# Reading a Nanobody Interface: Questions and Answers

The target is a lysozyme inhibitor LprI N-terminal domain-containing protein from Methylobacteriaceae.

Target sequence: MRYRRSLAALLLALPSAAPAAEGTCARDLLVAQSSQRVAIDRLEALGDNEADRCRGWRQHVDTMRRAATVYGRCLTGQERAERLAQVQGSEREFGELLRTRCRGK

Starting binder, a nanobody (VHH), numbered sequentially along the chain, as is the target: QVQLVESGGGLVQAGGSLRLSCAASGSVSIIKIMGWYRQAPGKERELVAAIKVYLGTTYYADSVKGRFTISRDNAKNTVYLQMNSLKPEDTAVYYCAAKLFVDDKLYWGQGTQVTVSS

Here is the predicted structure of the unmutated complex.
């Protein structure tokens, strides 16, 4: 005499957390960190030629943006906050240099 | 824009120690090098120590090697000059300076007095 039409209401009403891209994060983090080192070396190697500087700063902004995507997706907690602050700050500030010093480039 | 604020200067006896601090603010991500210059009365301003912000590479003038250490706190955008075994000839105004990736211009702090009495 017991009908359990339990409305399996447990469905996941909240599929909130985007699934982590687990299979690739370990590799992607290593690549992002290596790319940051390479980007710094590239900035340090730039000379006084303005076209080369503008190209180098654009490459730097692109690298920081890609690293931010990886760190935002693959890290959590304080480490994510610190890494994002670093690369997003650099992206923003070098992006401003591009806008003010690299017209048409 | 980059702003530099020094602190930590003062009066100390010969053989003593001081630690100078320089906090950077503004567009700190485009700072390439931070360092310390000093100027004694009647003398030209001279480079004392420097650090490449991203690479960590350091430079010291010969007169301070082994006594002074430059270091950086990445989280605070602050560089330090630890000055040990101070001598009267170290008496000077010490200036923080920064060089940016954008040009060869140096950006200066206000300076802090260091006086070493014998």
């Amino acid at each position: 005499m017991r009908y359990r039409r339990s409305l399996a209401a447990l469905l996941l009403a909240l599929p909130s957390a985007a699934p982590a891209a687990e299979g690739t994060c370990a590799r992607d983090l290593l690549v992002a960190q290596s790319s940051q080192r390479v980007a710094i070396d590239r900035l340090e190697a730039l000379g006084d030629n303005e076209a080369d500087r503008c190209r180098g700063w654009r490459q730097h902004v692109d690298t920081m943006r890609r690293a931010a995507t990886v760190y935002g997706r693959c890290l959590t907690g304080q480490e994510r906050a610190e890494r994002l602050a670093q690369v997003q700050g650099s992206e923003r500030e070098f992006g401003e240099l591009l806008r003010t010093r690299c017209r048409g480039k | 824009q980059v702003q530099l604020v020094e602190s930590g200067g003062g009066l100390v006896q010969a053989g003593g120690s001081l630690r100078l601090s320089c906090a950077a603010s503004g567009s700190v991500s485009i700072i390439k090098i931070m360092g310390w210059y000093r100027q004694a009365p009647g003398k030209e301003r001279e480079l004392v120590a420097a650090i490449k912000v991203y690479l960590g590479t350091t430079y010291y003038a010969d007169s301070v090697k082994g006594r002074f250490t430059i270091s950086r706190d990445n989280a605070k955008n602050t560089v330090y000059l630890q000055m040990n075994s101070l001598k009267p000839e170290d008496t000077a105004v010490y200036y923080c300076a920064a060089k940016l990736f954008v040009d060869d211009k140096l950006y200066w702090g206000q300076g802090t007095q260091v006086t070493v009495s014998s």

Every structure and every verdict on binding here comes from computation; none has been measured in the laboratory.

## 1. Phe101 to Ile

The starting design is the first incumbent. Its Phe101, in CDR3, lays an aromatic ring against the target's Leu43, Glu44 and Phe94. The substitution puts a smaller, branched aliphatic side chain there. Does the Phe101 to Ile variant weaken or strengthen the association of the binder with the target?

Result: It weakens it, and by a large margin, according to the prediction. The model no longer settles on a reliable placement for the variant, so no new contacts can be read for Ile101. A likely reason is that isoleucine, though greasy, lacks the flat aromatic surface that phenylalanine offers to Leu43 and Phe94. The incumbent stays.

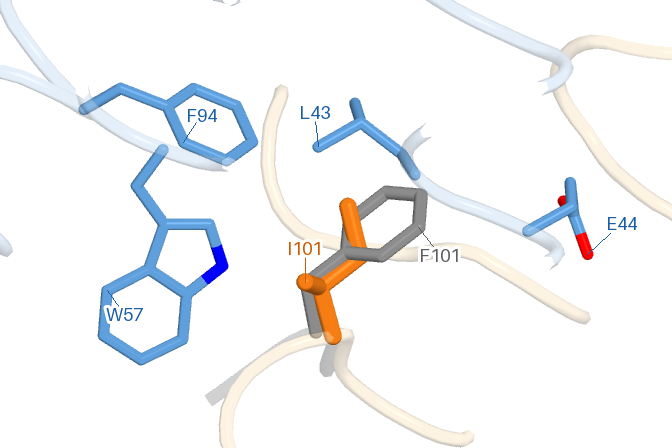
Close-up of Phe101 to Ile, with the old side chain in gray, the new one in orange and the target's Leu43, Glu44, Trp57 and Phe94 in blue. Dashes in these pictures mark polar contacts in a single prediction; only those that persist from model to model count as bonds in the text.

## 2. Gly26 to Asn

Gly26 sits at the start of CDR1 in the binder and makes only a marginal approach to the target's Glu93. The substitution gives this bare position a polar side chain. Explain what Gly26 to Asn does to the binding of the binder.

Result: It is predicted to impair binding. Asn26 finds no lasting contact of its own, and its neighbors suffer: Val28 and Ser29 both lose their backbone hydrogen bonds to Glu93, and Ser29 no longer packs against Ser90. Elsewhere, binder Leu55 gains packing on Ile40 and binder Asp104 gains a salt bridge with Arg53, but these do not rescue the variant. Perhaps replacing glycine, the most flexible residue, disturbs the shape of CDR1. The incumbent stays.

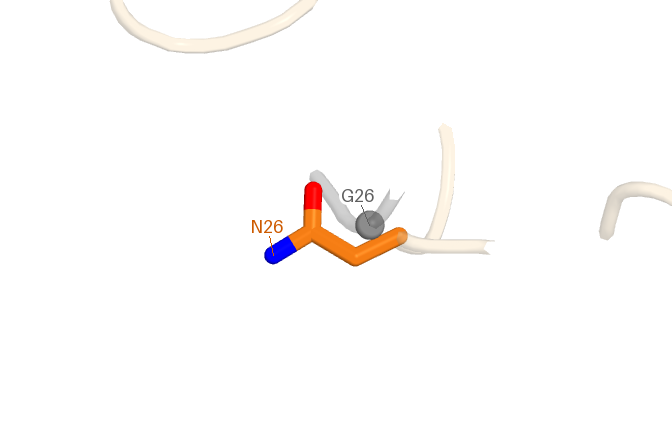
Close-up of Gly26 to Asn, where no target residue is close enough to be drawn.

## 3. Phe101 to Tyr

Back at Phe101 of the binder, which still packs on the target's Leu43, Glu44 and Phe94, this variant keeps the aromatic ring and adds a hydroxyl group. If we introduced Phe101 to Tyr, should we expect the binder to improve?

Result: No, expect no meaningful change; the variant is predicted to perform about as well as the incumbent. Tyr101 still packs on Leu43 and Phe94, and it now forms a hydrogen bond to Glu44 where phenylalanine had packed. The likely reading is that the ring is what matters here, and that the added polar contact brings no clear net benefit. With no gain to show, the substitution is not carried forward.

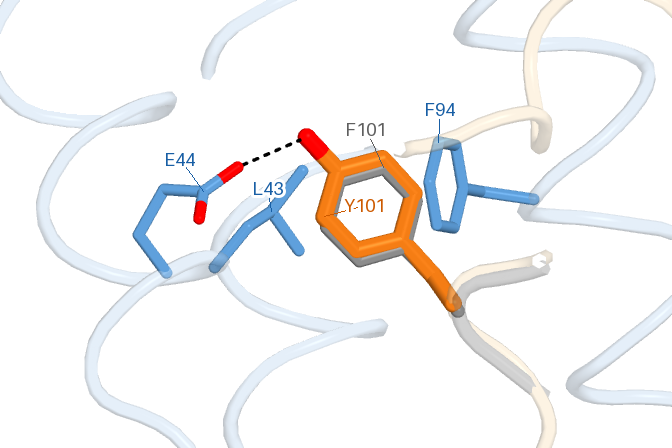
Close-up of Phe101 to Tyr with the target's Leu43, Glu44 and Phe94.

## 4. Tyr54 to Leu

Tyr54, in CDR2 of the binder, packs on the target's Ile40. The substitution trades a large aromatic side chain with a polar hydroxyl for a smaller, purely aliphatic one. Would you expect Tyr54 to Leu to loosen this binder's hold on the target?

Result: No, the hold is predicted to tighten. Leu54 packs on the same Ile40, while Ser29 of the binder loses its side-chain hydrogen bond to Glu93. The gain comes despite that loss, so the contact list alone does not account for it. One plausible inference is that a compact, greasy side chain is a better match for the greasy Ile40. The variant becomes the new incumbent, and Leu54 is carried forward.

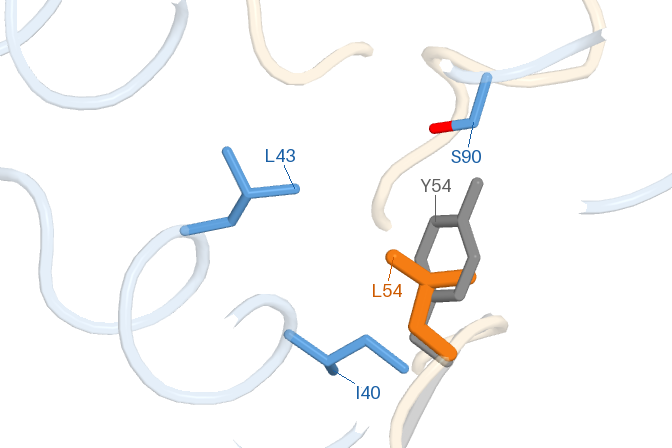
Close-up of Tyr54 to Leu with the target's Ile40, Leu43 and Ser90.

## 5. Ser29 to Ala

Ser29, in CDR1 of the binder, packs on the target's Ser90 and Glu93, and its backbone hydrogen-bonds to Glu93. The substitution removes only the side chain's hydroxyl. Gain, loss or no change from Ser29 to Ala?

Result: Loss, by prediction. Ala29 keeps the packing on Ser90 and Glu93 and the backbone hydrogen bond as well. The one recorded difference lies elsewhere: Val102 of the binder no longer packs on Trp57. The contacts at position 29 therefore do not explain the decline, though losing a polar group beside polar Ser90 and charged Glu93 may contribute. The incumbent, with Ser29 and Leu54, stays.

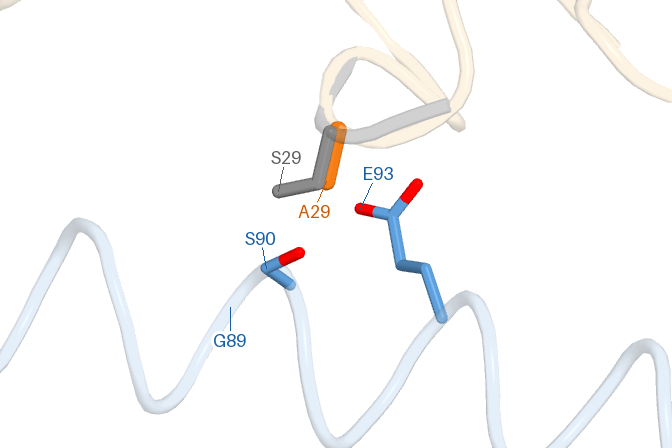
Close-up of Ser29 to Ala with the target's Gly89, Ser90 and Glu93.

## 6. Gly26 to Asn, with Leu54 in place

This is the same CDR1 substitution as before, now made in the incumbent that carries Leu54. Gly26 of the binder again has only a glancing contact with the target's Glu93. How would Gly26 to Asn change the binder's engagement with the target?

Result: It weakens engagement, with a large predicted drop. Asn26 again makes no stable contact. Val28 loses its backbone hydrogen bond to Glu93, and Ile30 stops packing on Leu97. Asp104 of the binder again gains a salt bridge with Arg53, which again fails to compensate. Both backgrounds agree that asparagine is unfavorable here, which fits the idea that CDR1 relies on glycine's freedom at this point. The incumbent stays.

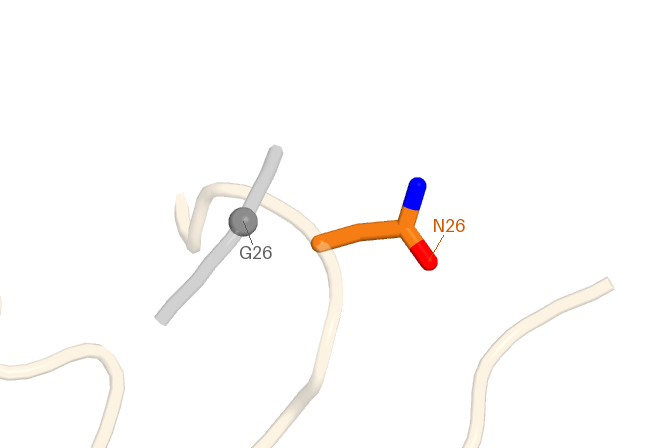
Close-up of Gly26 to Asn in the Leu54 background, where no target residue is close enough to be drawn.

## 7. Ile30 to Thr

Ile30, in CDR1 of the binder, packs on the target's Glu93, Phe94 and Leu97. Threonine is also branched, but it carries a hydroxyl and is less greasy. Does the Ile30 to Thr variant weaken or strengthen the association of the binder with the target?

Result: It is expected to weaken it. Thr30 touches the same three residues, and the side chain of Ser29 even gains a hydrogen bond to Glu93, yet the variant falls behind. The probable reason is that a more polar side chain is a poorer partner for Phe94 and Leu97, both of which are hydrophobic. The incumbent stays.

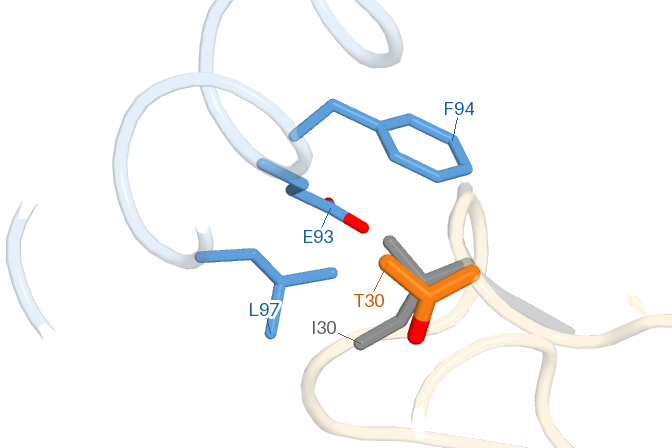
Close-up of Ile30 to Thr with the target's Glu93, Phe94 and Leu97.

## 8. Phe101 to Trp

Phe101 of the binder holds its place against the target's Leu43, Glu44 and Phe94. This variant keeps an aromatic side chain but makes it considerably larger. Explain what Phe101 to Trp does to the binding of the binder.

Result: It impairs binding severely, in the model's estimate. Trp101 packs on the same three residues, so the contact list does not reveal the cause. Size is a reasonable suspect: the space that takes phenylalanine or tyrosine may not comfortably take tryptophan's double ring. The incumbent stays.

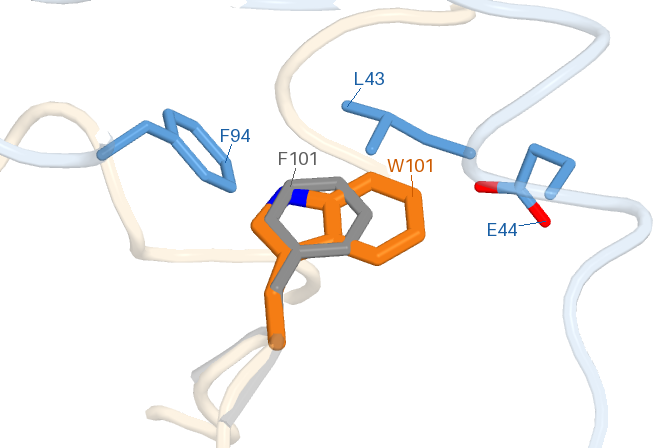
Close-up of Phe101 to Trp with the target's Leu43, Glu44 and Phe94.

## 9. Leu55 to Phe

Leu55, in CDR2 of the binder, packs on the target's Glu44. The substitution replaces it with a bulkier aromatic residue. If we introduced Leu55 to Phe, should we expect the binder to improve?

Result: No, expect a decline, and a large one by prediction. Phe55 reaches more of the target, packing on Ile40, Asp41 and Glu44, and Ser29 gains a side-chain hydrogen bond to Glu93. The costs appear in CDR3, where Phe101 stops packing on Glu44, and Val102 loses both its backbone hydrogen bond to Arg53 and its packing on Trp57. The added bulk may push CDR3 away from its preferred place. The incumbent stays.

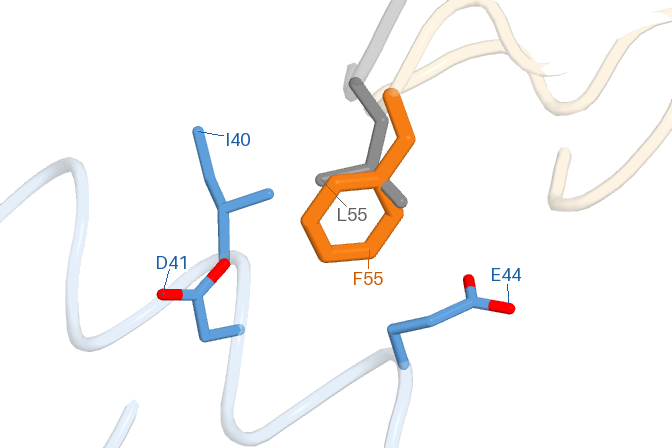
Close-up of Leu55 to Phe with the target's Ile40, Asp41 and Glu44.

## 10. Val102 to Ser

Val102, in CDR3 of the binder, packs on the target's Trp57, Leu97 and Arg101, and its backbone hydrogen-bonds to Arg53. The substitution offers a smaller, polar side chain. Would you expect Val102 to Ser to loosen this binder's hold on the target?

Result: No, it is predicted to tighten it. Ser102 packs only on Leu97, and its backbone hydrogen bond now goes to Arg101. Meanwhile Asp104 of the binder forms a salt bridge with Arg53. That pairing of opposite charges may outweigh the lost packing, though this remains an inference. The variant becomes the new incumbent, carrying both Leu54 and Ser102.

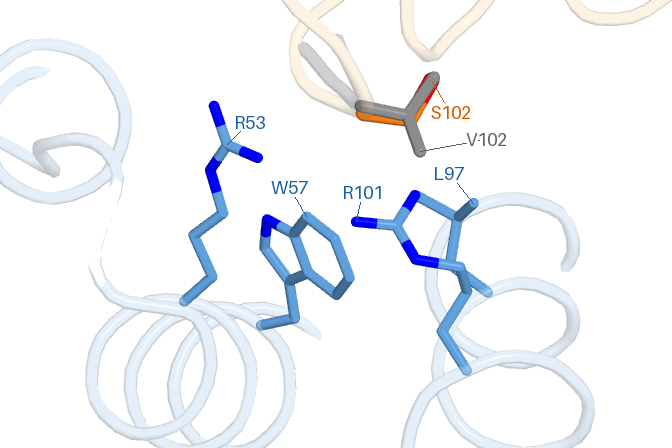
Close-up of Val102 to Ser with the target's Arg53, Trp57, Leu97 and Arg101.

## 11. Ser102 to Asn

Ser102 of the binder now packs on the target's Leu97 and makes a backbone hydrogen bond to Arg101. Asparagine is polar too, but larger. Gain, loss or no change from Ser102 to Asn?

Result: Loss, the computation suggests. Asn102 appears better connected, with backbone hydrogen bonds to both Arg53 and Arg101 and packing on Trp57 and Leu97. However, the salt bridge between the binder's Asp104 and Arg53 disappears. Losing that charge pairing is a likely part of the decline, and the larger side chain may be what disrupts it. The incumbent keeps Ser102.

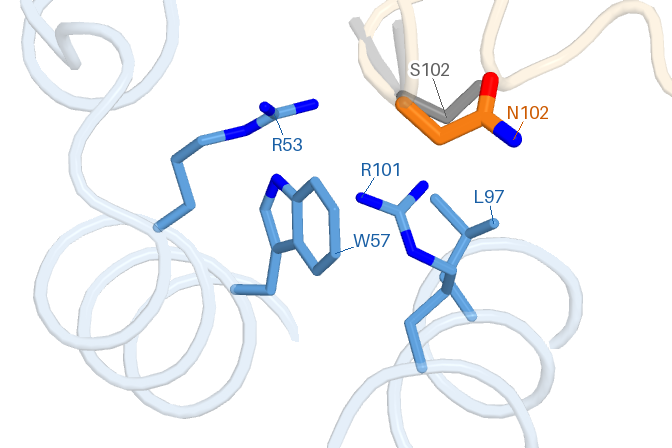
Close-up of Ser102 to Asn with the target's Arg53, Trp57, Leu97 and Arg101.

## 12. Leu54 to Ile

Leu54 of the binder packs on the target's Ile40. Isoleucine has the same atoms in a different arrangement, branching right next to the backbone. How would Leu54 to Ile change the binder's engagement with the target?

Result: It weakens engagement, with a large predicted loss. Ile54 still packs on Ile40, so the listed contacts do not explain the size of the effect. As greasiness barely changes, the shape of the side chain is the more likely culprit. The incumbent stays.

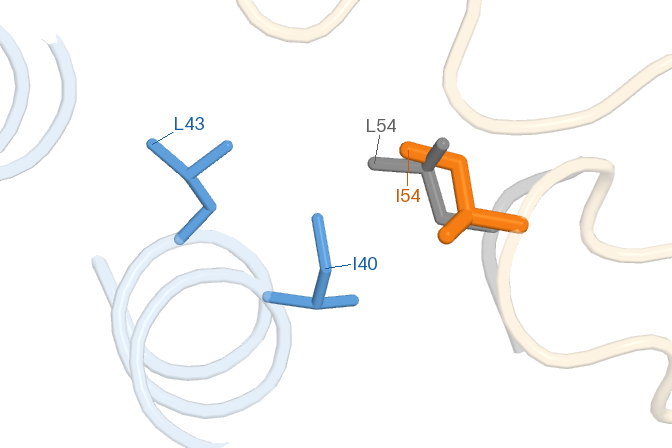
Close-up of Leu54 to Ile with the target's Ile40 and Leu43.

## 13. Leu55 to Pro

In the current incumbent, Leu55 of the binder packs on the target's Ile40 and Glu44. Proline is compact, and its ring restricts the backbone. Does the Leu55 to Pro variant weaken or strengthen the association of the binder with the target?

Result: It weakens it, and the predicted loss is large. Pro55 keeps no stable contact with the target, so the packing on Ile40 and Glu44 is gone. Proline's shorter reach and rigidity probably both count against it. The incumbent stays.

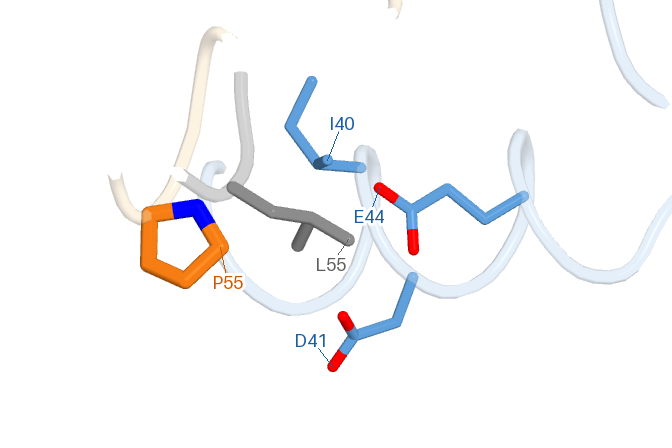
Close-up of Leu55 to Pro with the target's Ile40, Asp41 and Glu44.

## 14. Ser29 to His

Ser29 of the binder packs on the target's Ser90 and Glu93, with a backbone hydrogen bond to Glu93. Histidine brings a larger, polar aromatic ring that can carry positive charge. Explain what Ser29 to His does to the binding of the binder.

Result: It is predicted to enhance binding. His29 keeps every contact serine had and extends the packing to Gln86 and Gly89. The wider reach, in a polar setting close to the negative charge of Glu93, is a sensible explanation. The variant becomes the new incumbent, with His29, Leu54 and Ser102 together.

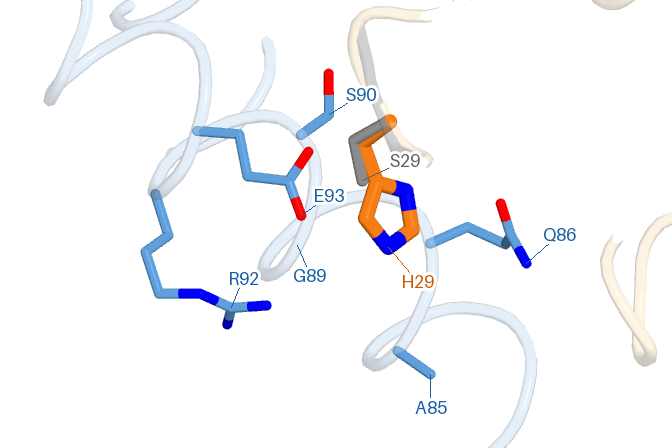
Close-up of Ser29 to His with the target's Ala85, Gln86, Gly89, Ser90, Arg92 and Glu93.

## 15. Val28 to Arg

Val28, in CDR1 of the binder, contributes a backbone hydrogen bond to the target's Glu93. The substitution installs a long, positively charged side chain near that negative residue. If we introduced Val28 to Arg, should we expect the binder to improve?

Result: No, expect a decline, predicted to be large. The model gives no trustworthy placement for this variant, so there are no new contacts to interpret. Attraction to Glu93 evidently does not rescue the modelled complex; the bulk and charge of arginine may simply not suit this spot. The incumbent stays.

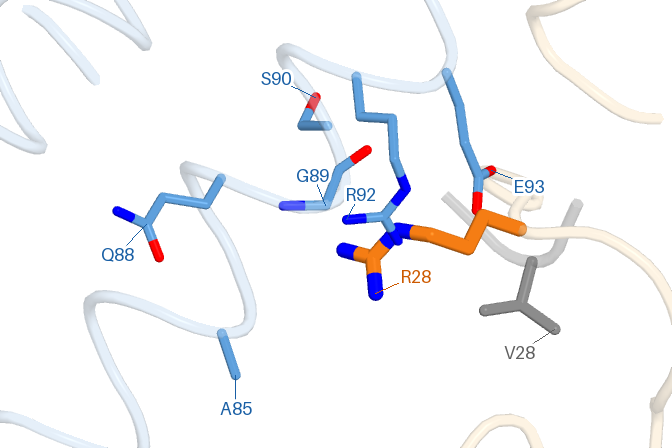
Close-up of Val28 to Arg, the variant laid onto the earlier design's pose, with the target's Ala85, Gln88, Gly89, Ser90, Arg92 and Glu93.

## 16. Ser27 to Asp

Ser27, in CDR1 of the binder, comes only just within reach of the target's Glu93. The substitution replaces a small neutral side chain with a negatively charged one. Would you expect Ser27 to Asp to loosen this binder's hold on the target?

Result: Yes, it is predicted to loosen. Asp27 lies close to Glu93, placing two negative charges near each other. Their repulsion is the natural explanation. The incumbent stays.

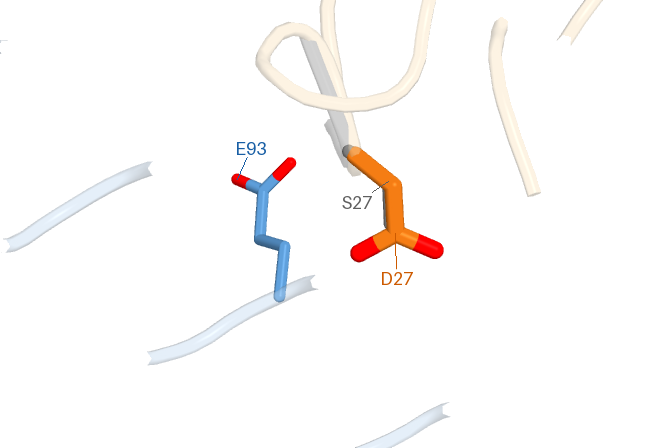
Close-up of Ser27 to Asp with the target's Glu93.

## 17. Leu54 to Val

Leu54 of the binder packs on the target's Ile40. Valine is also aliphatic, but shorter and branched next to the backbone. Gain, loss or no change from Leu54 to Val?

Result: Loss, by prediction. Val54 still packs on Ile40, so once more the contact list does not show the reason. A shorter side chain with its branch close to the backbone probably fills the space less well than leucine. The incumbent stays.

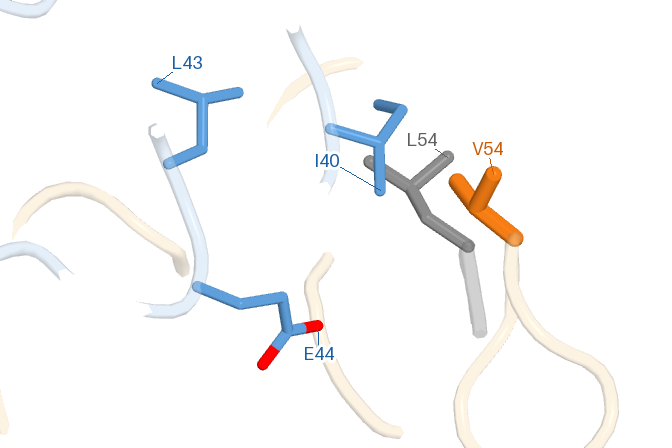
Close-up of Leu54 to Val with the target's Ile40, Leu43 and Glu44.

## The best design and what this target wants

The overall best is the variant with Ser29 to His, Tyr54 to Leu and Val102 to Ser. It is predicted to be far better than the starting design, and its modelled interface is confident.

Final binder sequence: QVQLVESGGGLVQAGGSLRLSCAASGSVHIIKIMGWYRQAPGKERELVAAIKVLLGTTYYADSVKGRFTISRDNAKNTVYLQMNSLKPEDTAVYYCAAKLFSDDKLYWGQGTQVTVSS

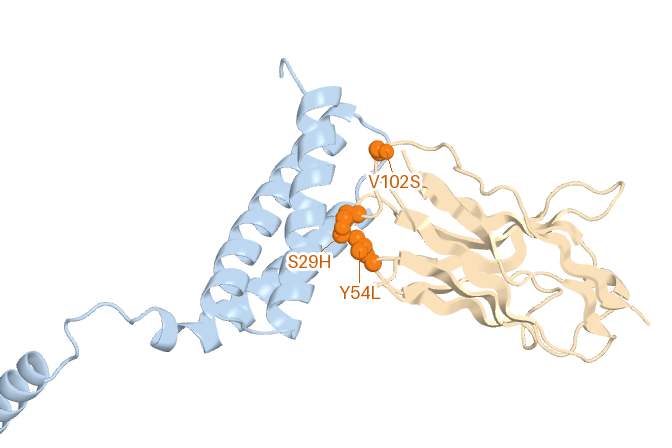
The whole final complex, with the target in pale blue, the binder in pale orange and the side chains that differ from the start as orange spheres.

The predictions favor a binder whose CDR3 sets a phenylalanine at position 101 against the target's Leu43, Glu44 and Phe94. Tyrosine is about as good, whereas isoleucine and tryptophan fare far worse, so a single aromatic ring seems to be wanted. Position 30 favors greasy isoleucine over threonine against Phe94 and Leu97.

In CDR2, leucine is favored at position 54 over tyrosine, isoleucine and valine, all of which touch Ile40, so fit seems to matter more than contact alone. Leucine also holds position 55, where neither phenylalanine nor proline is tolerated well. Lys52, never varied, pairs its charge with Glu44.

Around Glu93, the predictions favor histidine at position 29 over serine, and serine over alanine. They disfavor a negative charge at 27, arginine at 28 and asparagine at 26. At position 102, small serine is favored over valine and asparagine, perhaps because it leaves Asp104 free to pair with Arg53. That salt bridge is not sufficient by itself, since it also appears in both losing Gly26 variants, and Asp104 still sits near the like-charged Asp48.

The broader lesson is to avoid excess bulk, misplaced charge and stiffened loops, and not to judge a substitution by its number of contacts: several variants here keep or add contacts and are still predicted to bind less well.